Side-chain replacements in a nanobody against a DUF2188 domain-containing protein

The target was a DUF2188 domain-containing protein from Ectothiorhodospiraceae.

Target sequence: MQARRRPFPCPVIELVQHRMGWEISYYDAHGHVKHLASAKSEPGALRVARQVAELYGYQGEVIIRSATGTYKIRI

Starting nanobody, numbered sequentially along the chain: QVQLVESGGGVVQAGGSLRLSCAASGSNVRIVVMAWYRQAPGNVRRLVAAINGAGTTTNYEDSVRGRFTISRDNAENTVSLQMNSLKPEDTAIYYCNVDYKRSPDSPLEDSWGQGTQVTVSS

This is the structural model for those sequences.
Amino acid sequence: MQARRRPFPCPVIELVQHRMGWEISYYDAHGHVKHLASAKSEPGALRVARQVAELYGYQGEVIIRSATGTYKIRI
Amino acid sequence: QVQLVESGGGVVQAGGSLRLSCAASGSNVRIVVMAWYRQAPGNVRRLVAAINGAGTTTNYEDSVRGRFTISRDNAENTVSLQMNSLKPEDTAIYYCNVDYKRSPDSPLEDSWGQGTQVTVSS
Repeated sequence: MQARRRPFPCPVIELVQHRMGWEISYYDAHGHVKHLASAKSEPGALRVARQVAELYGYQGEVIIRSATGTYKIRI
Repeated sequence: QVQLVESGGGVVQAGGSLRLSCAASGSNVRIVVMAWYRQAPGNVRRLVAAINGAGTTTNYEDSVRGRFTISRDNAENTVSLQMNSLKPEDTAIYYCNVDYKRSPDSPLEDSWGQGTQVTVSS
């Protein structure tokens, strides 16, 4: 199964829901991914995303890809 | 460009400890994040621990929290990972990664170390 392509502005933090929980990734300005963490819930994943944003000095939106749809929040 | 040299890997029995070290050298750059990643065969390279340039913010993978400690020393260009209570599941190649800027307005760039093997036997 090929992964879905996401033509979005980089750098960006992305949270993806899968069967076992949530994956938190950081895409650099070239679109290369760093797999940073996992969490068991969306609130847990958001907490990790805020910690990662602080770590990188990231100010912007987080893309959230849940089982029910994709949306963005500002962190 | 920042060059990275890792050291401290090896073979240890379960329950043991290792300390990894990564020295960053190169041009005058601003270090934003220093981190350790690990990769076991068949898996993606995943963040283990990270620390920001000021040393004020750390992040740990859940499976190592409470057992591993990331720190920067007085030189500020060396990052260490103290690994205690090691488990066979910690067996992997450990890579140092540094995110940096050449100037305040420059885009973030990064460098990777060559990797150091950590093997935890039962």

All structures and effects on binding described here came from computer prediction, not laboratory measurement.

Swapped into the starting nanobody in trial 1, Asn59→Thr + Leu108→Ser boosted predicted binding. In CDR2, Thr59 only grazed the target's helix at Gln51 and Leu55, as asparagine had. In CDR3, Leu108 had rested against target Tyr56, whereas the small, polar serine lay lightly beside target Ala29 and His30. These contacts did not explain the gain, and neither replacement could be credited alone. The variant became the parent sequence, on which further replacements were made.

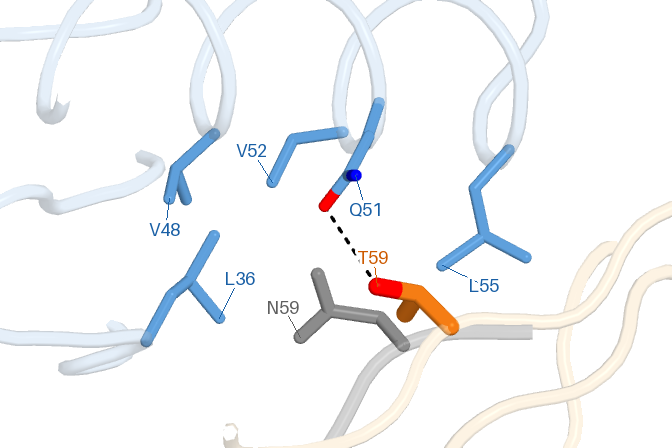
Asn59→Thr near target Gln51, Val52 and Leu55, with the old side chain in gray, the new one in orange and target residues in blue. The close-ups each come from a single predicted structure, whose polar contacts are dashed; the text goes by what most predictions agree on, which may be fewer bonds.

Trial 2 introduced Ser108→Leu + Glu109→Pro. Predicted affinity worsened greatly. Both CDR3 residues had been in slight contact with target His30, and the variant had no reliable binding pose. Leucine at 108 had been compatible with a pose in the starting design, so suspicion fell on proline, which restricts the backbone and may have distorted the loop.

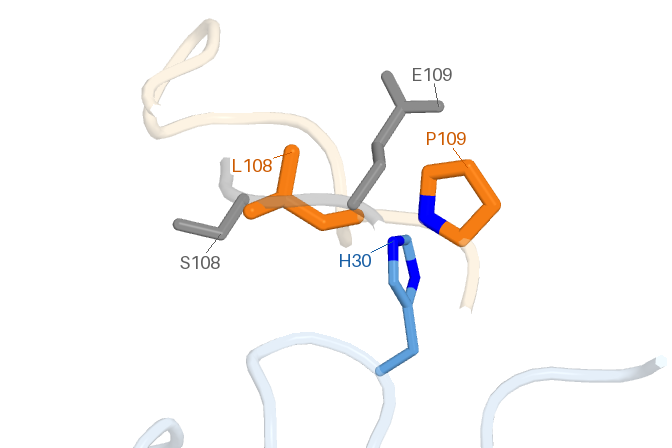
Ser108→Leu + Glu109→Pro near target His30, with the variant laid onto the parent's pose.

Given Val33→Asp in trial 3, predicted binding dropped steeply. The CDR1 valine had nestled against target Leu55 and Tyr56, and with aspartate the model could not place the nanobody confidently. Burying a carboxylate against hydrophobic side chains strips it of water with little in return, which probably explained the loss.

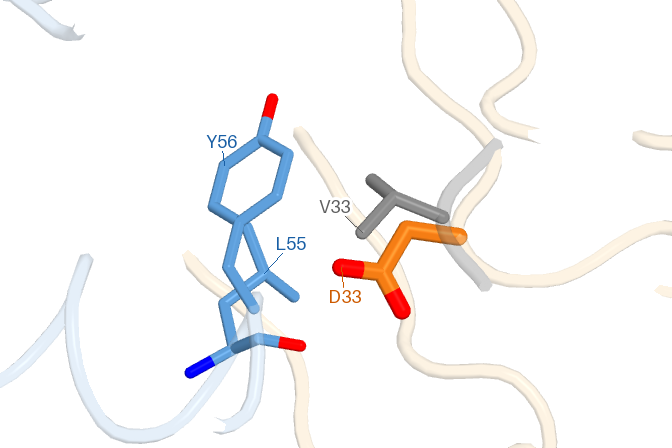
Val33→Asp beside target Leu55 and Tyr56, superimposed on the parent's pose.

Trial 4 set Val32→Ile + Thr59→Asn + Ser103→Gly against the parent sequence, and predicted binding was roughly a tie. In CDR1, Val32 had brushed target Leu55 and Tyr56, while isoleucine made no lasting contact. Asn59 stayed at the edge of the helix, near target Gln51 and Val52, and CDR3 position 103 had no steady partner before or after. The binder's Tyr37 lost its packing against target Leu36, at no evident net cost. The parent was retained.

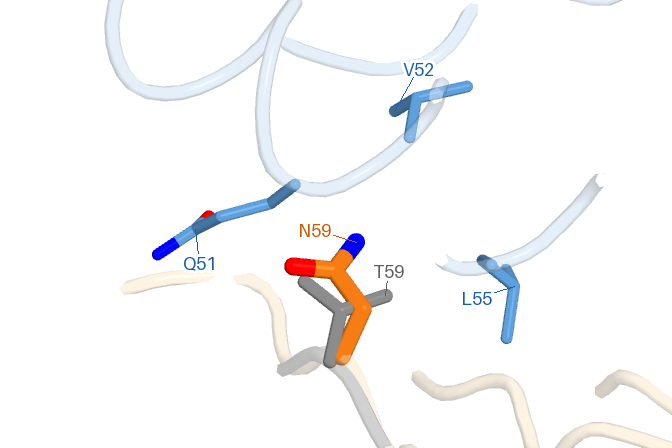
Thr59→Asn near target Gln51, Val52 and Leu55.

Val32→Phe + Glu109→Gln, placed in the parent sequence in trial 5, shifted predicted binding very unfavorably. Both original residues had touched the target only lightly, yet no dependable pose remained. A rigid ring at 32 may have crowded target Tyr56, though the loss of charge at 109 could also have contributed.

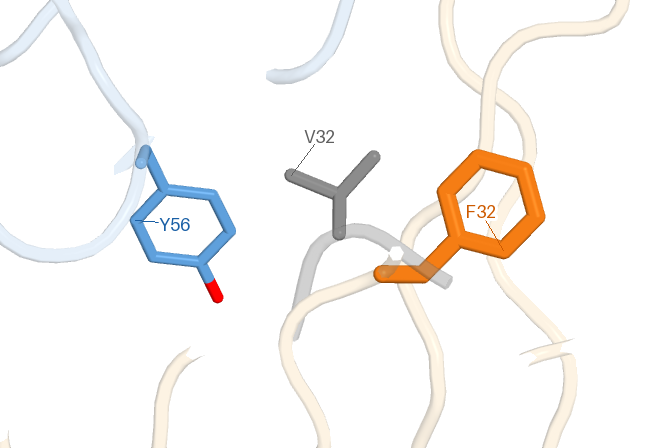
Val32→Phe beside target Tyr56, laid onto the parent's pose.

Swapped in for trial 6, Asn97→Tyr severely impaired predicted binding. The CDR3 asparagine had hydrogen-bonded to target Lys34, whereas tyrosine only skimmed Lys34 and Tyr56. The nanobody moved, bringing its Thr59 against target Gln51 but costing the framework much of its hold on a target strand. Binder Tyr37 left Lys34, Val44 left His35, and Leu47 lost its backbone hydrogen bond to His35. The ring was probably too large for the space that asparagine had filled.

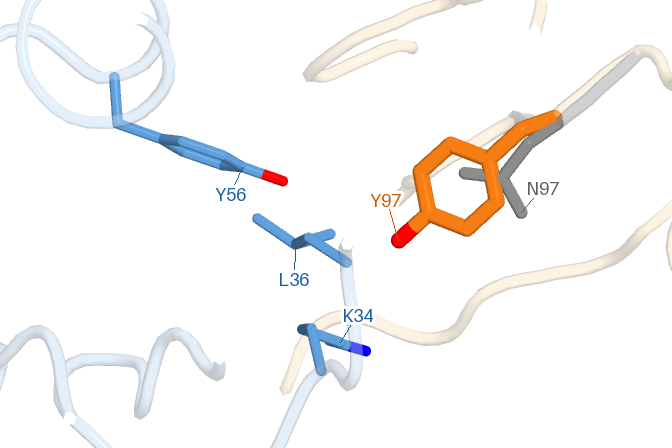
Asn97→Tyr among target Lys34, Leu36 and Tyr56, with the earlier binder laid onto the new pose.

Trial 7 combined Ile51→Leu + Thr57→Leu + Asn97→Leu. Predicted affinity worsened markedly. In the parent's CDR2, Ile51 had grazed target Leu55 and Thr57 had leaned on target Glu54, but the variant found no convincing pose. Leucine at 97 could not hydrogen-bond to target Lys34, a plausible cost, although this trial could not separate the three replacements.

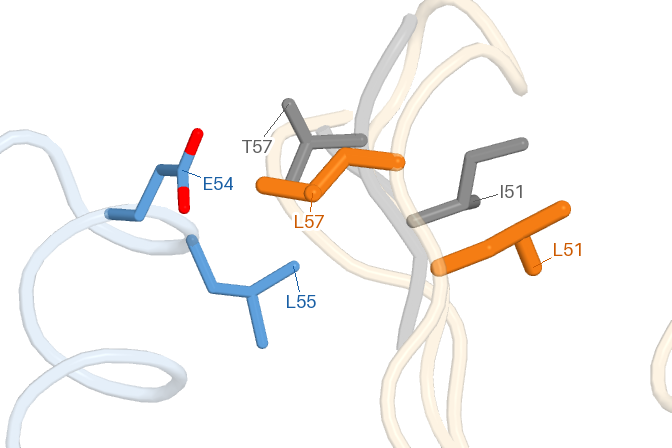
Thr57→Leu + Ile51→Leu near target Glu54 and Leu55.

With Thr57→Leu + Thr59→Glu in trial 8, predicted binding fell sharply. Both threonines had faced the target's helix, and the variant's placement was uncertain. Glutamate may have been ill suited to a spot near target Leu55 and the acidic Glu54, but this pair alone could not show which replacement was responsible.

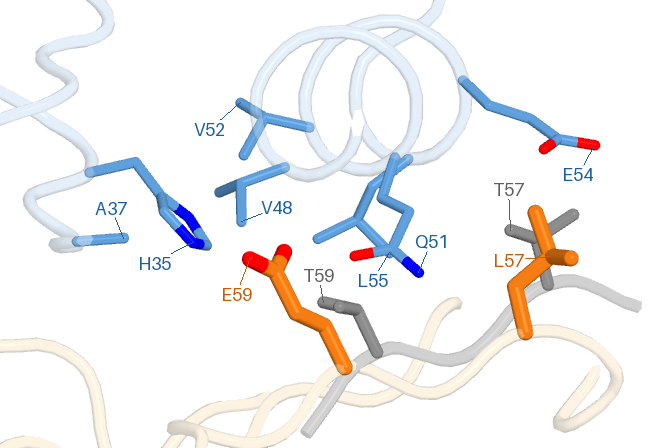
Thr57→Leu + Thr59→Glu near target Gln51, Val52, Glu54 and Leu55.

Trial 9 compared Ser108→Lys with the parent sequence, and the predicted advantage went heavily to the parent. Where serine had lightly touched target Ala29 and His30, lysine reached the backbone of target Tyr56 and formed a hydrogen bond. Meanwhile binder Tyr37 lost its packing with target Leu36, and binder Ala50 with target Leu55. The new bond apparently did not repay a poorer fit elsewhere.

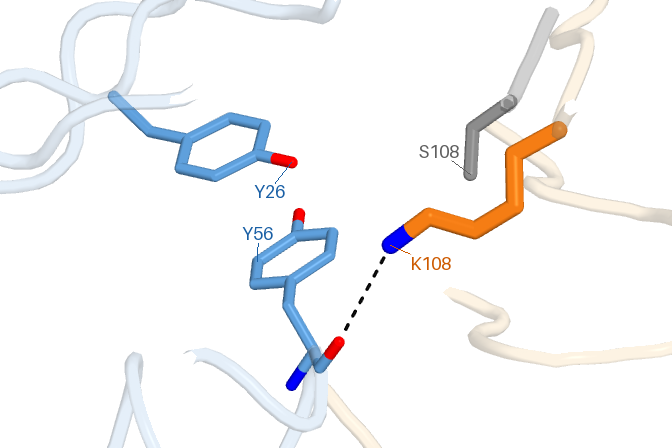
Ser108→Lys near target Tyr26 and Tyr56.

Thr57→Leu, placed alone in the parent sequence in trial 10, shifted predicted binding favorably. The parent's threonine had packed against target Glu54, while leucine covered both Glu54 and Leu55. Its longer nonpolar side chain probably suited this face of the helix, even though binder Tyr37 again lost its packing with target Leu36. The result pointed to Glu59 as the liability in trial 8, and to Leu51, Leu97 or both in trial 7. This variant became the parent sequence.

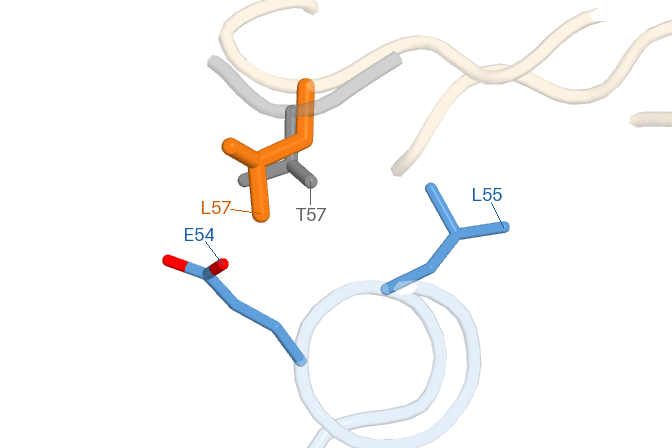
Thr57→Leu beside target Glu54 and Leu55.

Swapped into that parent in trial 11, Tyr100→Trp did not appreciably alter predicted binding. Neither aromatic residue at this CDR3 position made steady contact with the target, so the larger ring presumably had nothing to bury itself against. Tyrosine was kept.

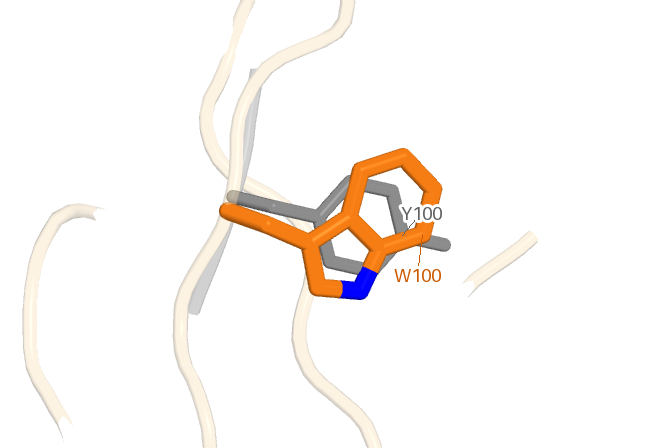
Tyr100→Trp, with no target residue close enough to be drawn.

Trial 12 introduced Asp99→Arg + Asp110→Trp. Predicted affinity worsened drastically. Both CDR3 aspartates had formed salt bridges with target Lys34, and Asp99 had also lain against target Tyr56. The variant had no trustworthy pose. Removing both acids while putting a positive charge near the lysine was a likely cause, and any relief of repulsion between binder Asp110 and target Asp28 did not compensate.

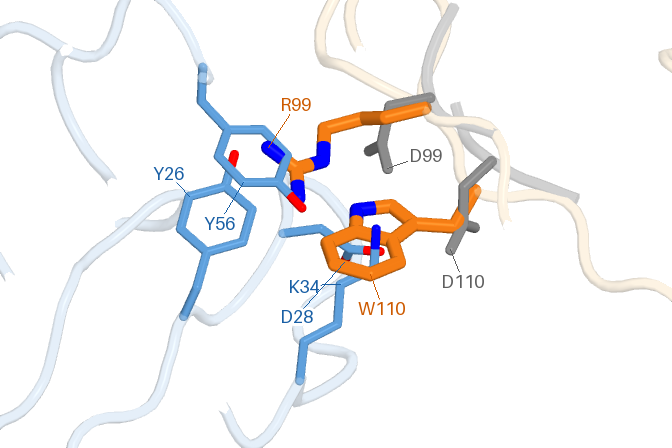
Asp99→Arg + Asp110→Trp near target Asp28, Lys34 and Tyr56, overlaid on the parent's pose.

Given Val32→Tyr + Leu57→Phe in trial 13, predicted binding dropped a long way. In this parent, Val32 had sat against target Tyr56 and Leu57 against target Glu54 and Leu55. With rings at both positions, the model settled on no firm pose. Either might have been too bulky or rigid beside the helix.

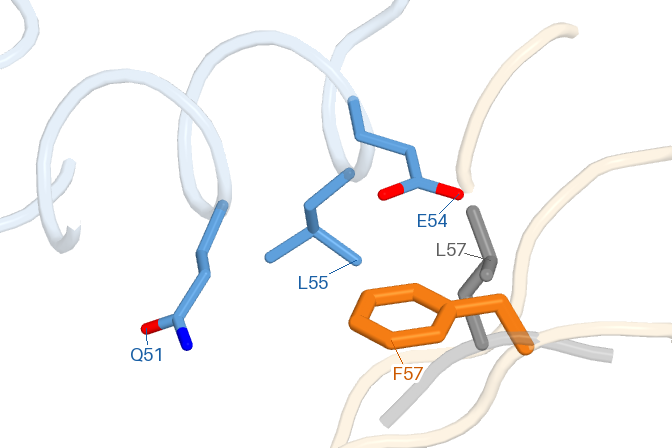
Leu57→Phe near target Gln51, Glu54 and Leu55.

Trial 14 set Val33→Leu + Leu57→Ala + Thr59→Leu against the parent sequence, and the predicted advantage went to the parent. Leu33 kept target Leu55 but lost Tyr56, Ala57 still met target Glu54 and Leu55, and Leu59 pressed against target Gln51 and Leu55. The nanobody shifted, bringing its Asn52 onto target Leu55 and its Pro107 onto target His30. As in trial 6, binder Tyr37, Val44 and Leu47 lost contacts with target Lys34 and His35. Extra contact with the helix seemed a poor exchange for that hold on the strand.

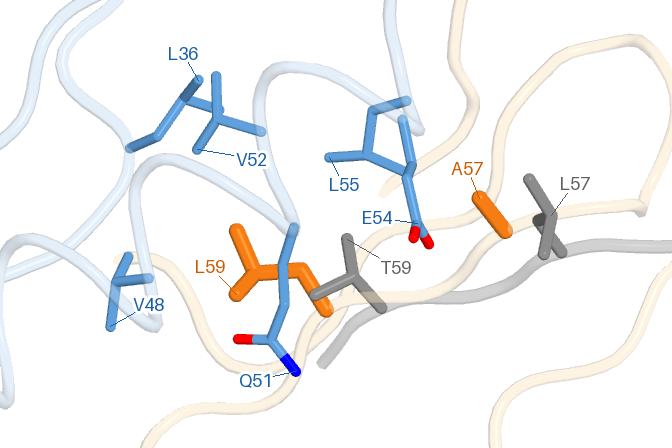
Thr59→Leu + Leu57→Ala near target Gln51, Val52, Glu54 and Leu55.

Thr59→Ser + Asp99→Thr + Pro107→Arg, placed in the parent sequence in trial 15, shifted predicted binding strongly for the worse. Ser59 only grazed target Leu55, and Arg107 in CDR3 brushed target Ala29 and His30, where proline had made no steady contact. Thr99 still lay against target Tyr56 but offered target Lys34 a neutral hydrogen bond in place of a salt bridge. Losing the charge or the proline's stiffness may have mattered, but these modest contact changes did not account for so large a drop.

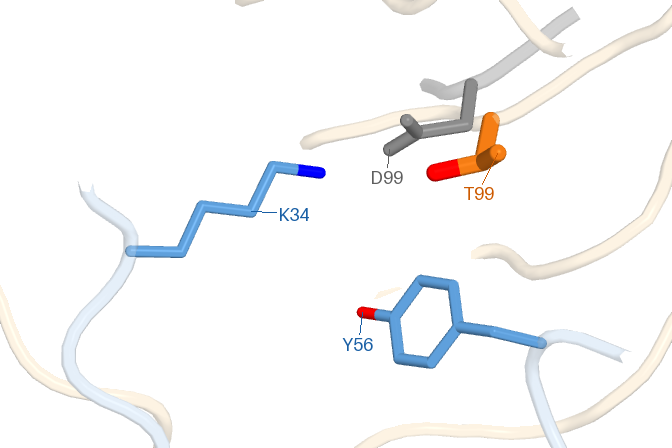
Asp99→Thr beside target Lys34 and Tyr56.

Swapped in for trial 16, Val32→Ile + Leu57→Trp + Asp110→Glu greatly impaired predicted binding. No credible pose emerged. Isoleucine at 32 had been tolerated in trial 4, making the other two replacements likelier causes. Tryptophan may have overfilled the site by target Glu54 and Leu55, and the longer glutamate may have misplaced its charge between target Lys34 and Asp28.

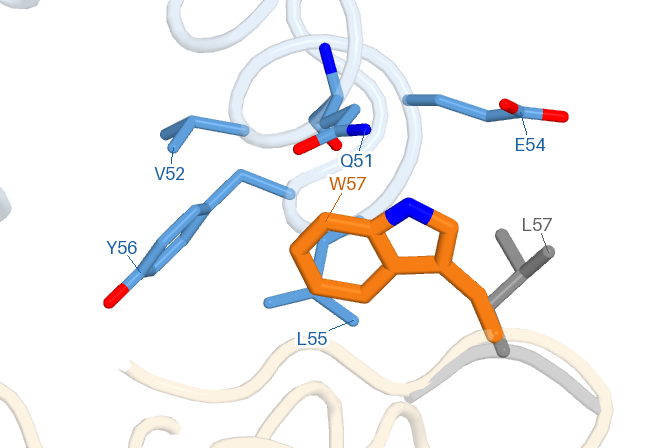
Leu57→Trp near target Glu54, Leu55 and Tyr56, laid onto the parent's pose.

Trial 17 introduced Asn97→Val alone. Predicted affinity worsened severely. Valine could not reproduce the hydrogen bond to target Lys34, and the pose became unreliable. Since valine is close to asparagine in size, excess bulk could hardly explain every loss at this position. A small polar side chain seemed to be preferred beside the lysine.

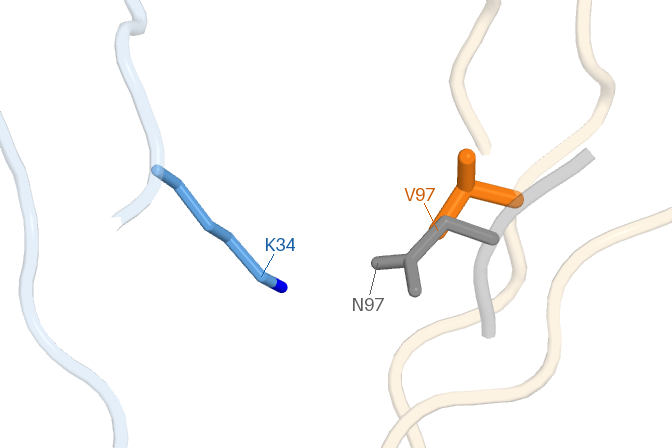
Asn97→Val beside target Lys34.

With Leu57→Phe + Asn97→Gln + Asp110→Asn in trial 18, predicted binding plunged. The model again could not place the nanobody with confidence. Glutamine kept an amide at 97 but lengthened its reach, Asn110 lacked the charge for a salt bridge to target Lys34, and phenylalanine put a ring where leucine had fitted the helix. Any of these could have contributed.

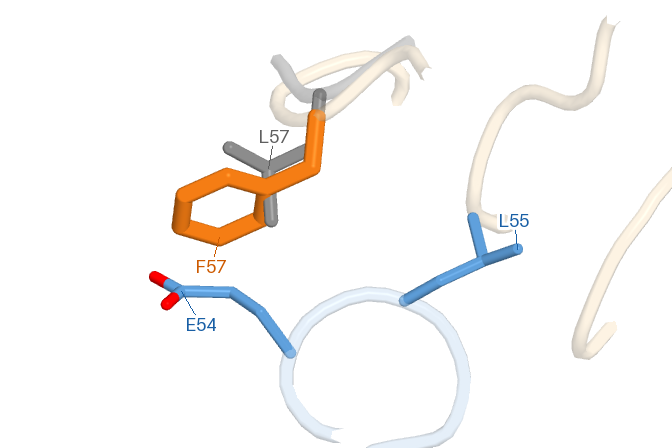
Leu57→Phe beside target Glu54 and Leu55.

Trial 19 set Val32→Arg + Thr59→Asn + Ser103→Gly against the parent sequence, and the predicted advantage went to the variant. Valine had packed against target Tyr56, whereas the long, flexible arginine hydrogen-bonded to its backbone. Asn59 lightly touched target Gln51, Val52 and Leu55, and Gly103 made no steady contact. The replacements at 59 and 103 had brought no gain alongside Ile32 in trial 4, which suggested a role for arginine, though the parent differed and arginine was never tested alone. The gain came even though binder Asn97 lost its hydrogen bond, and Asp99 its salt bridge, to target Lys34. All three replacements were carried forward.

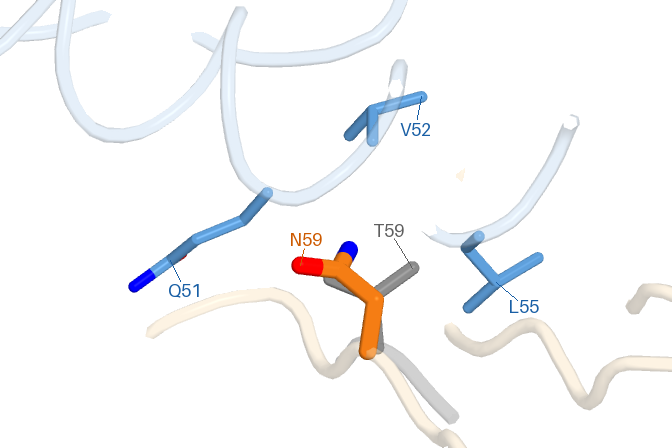
Thr59→Asn beside target Gln51, Val52 and Leu55.

That variant was the best design overall, with a confidently modelled interface and far better predicted binding than the start. It carried Val32→Arg + Thr57→Leu + Ser103→Gly + Leu108→Ser, with position 59 back at its original asparagine.

Final sequence: QVQLVESGGGVVQAGGSLRLSCAASGSNVRIRVMAWYRQAPGNVRRLVAAINGAGTLTNYEDSVRGRFTISRDNAENTVSLQMNSLKPEDTAIYYCNVDYKRGPDSPSEDSWGQGTQVTVSS

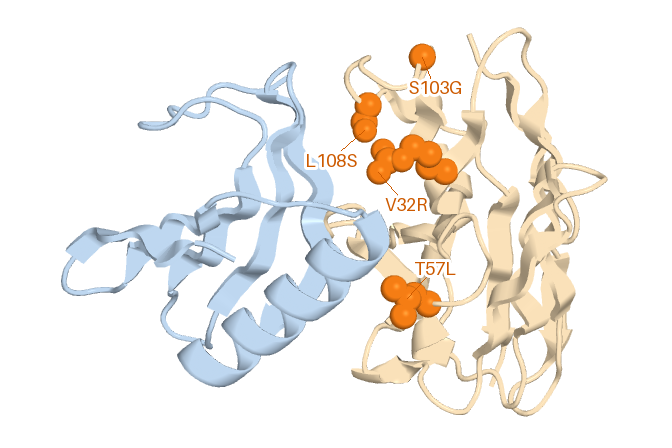
The final complex, with the target in pale blue, the binder in pale orange and side chains that differ from the start as orange spheres.

The predictions favored a binder that held the target's helix and its neighboring strand together. On the helix side, they favored compact nonpolar residues: binder Val33 against target Leu55 and Tyr56, Ala50 against Leu55, and Leu57 against Glu54 and Leu55. Arginine at binder position 32 added a hydrogen bond to the backbone of target Tyr56, and the small, polar asparagine or threonine sufficed at 59.

On the strand side, the framework carried much of the modelled interface. Binder Leu47 made a backbone hydrogen bond with target His35 and rested on Leu36, Val44 and Arg46 lay against His35, and Arg46 formed a salt bridge with target Glu23. Target Lys34 was flanked by binder Tyr37 and Trp112 and paired with Asp110. The predictions also favored keeping binder Asn97, and Asp99 against target Tyr56, although their bonds to Lys34 were absent from the final model and so did not appear essential in themselves.

The clearest things to avoid, by these predictions, were aspartate at binder position 33, tyrosine or valine at 97, lysine at 108 and, alongside Leu57, glutamate at 59. Aromatic rings at 32 or 57 and replacements of the acids at 99, 109 or 110 were also disfavored, though only ever in combination with other changes. New contacts did not improve predicted binding when they came at the expense of the framework's hold on the strand.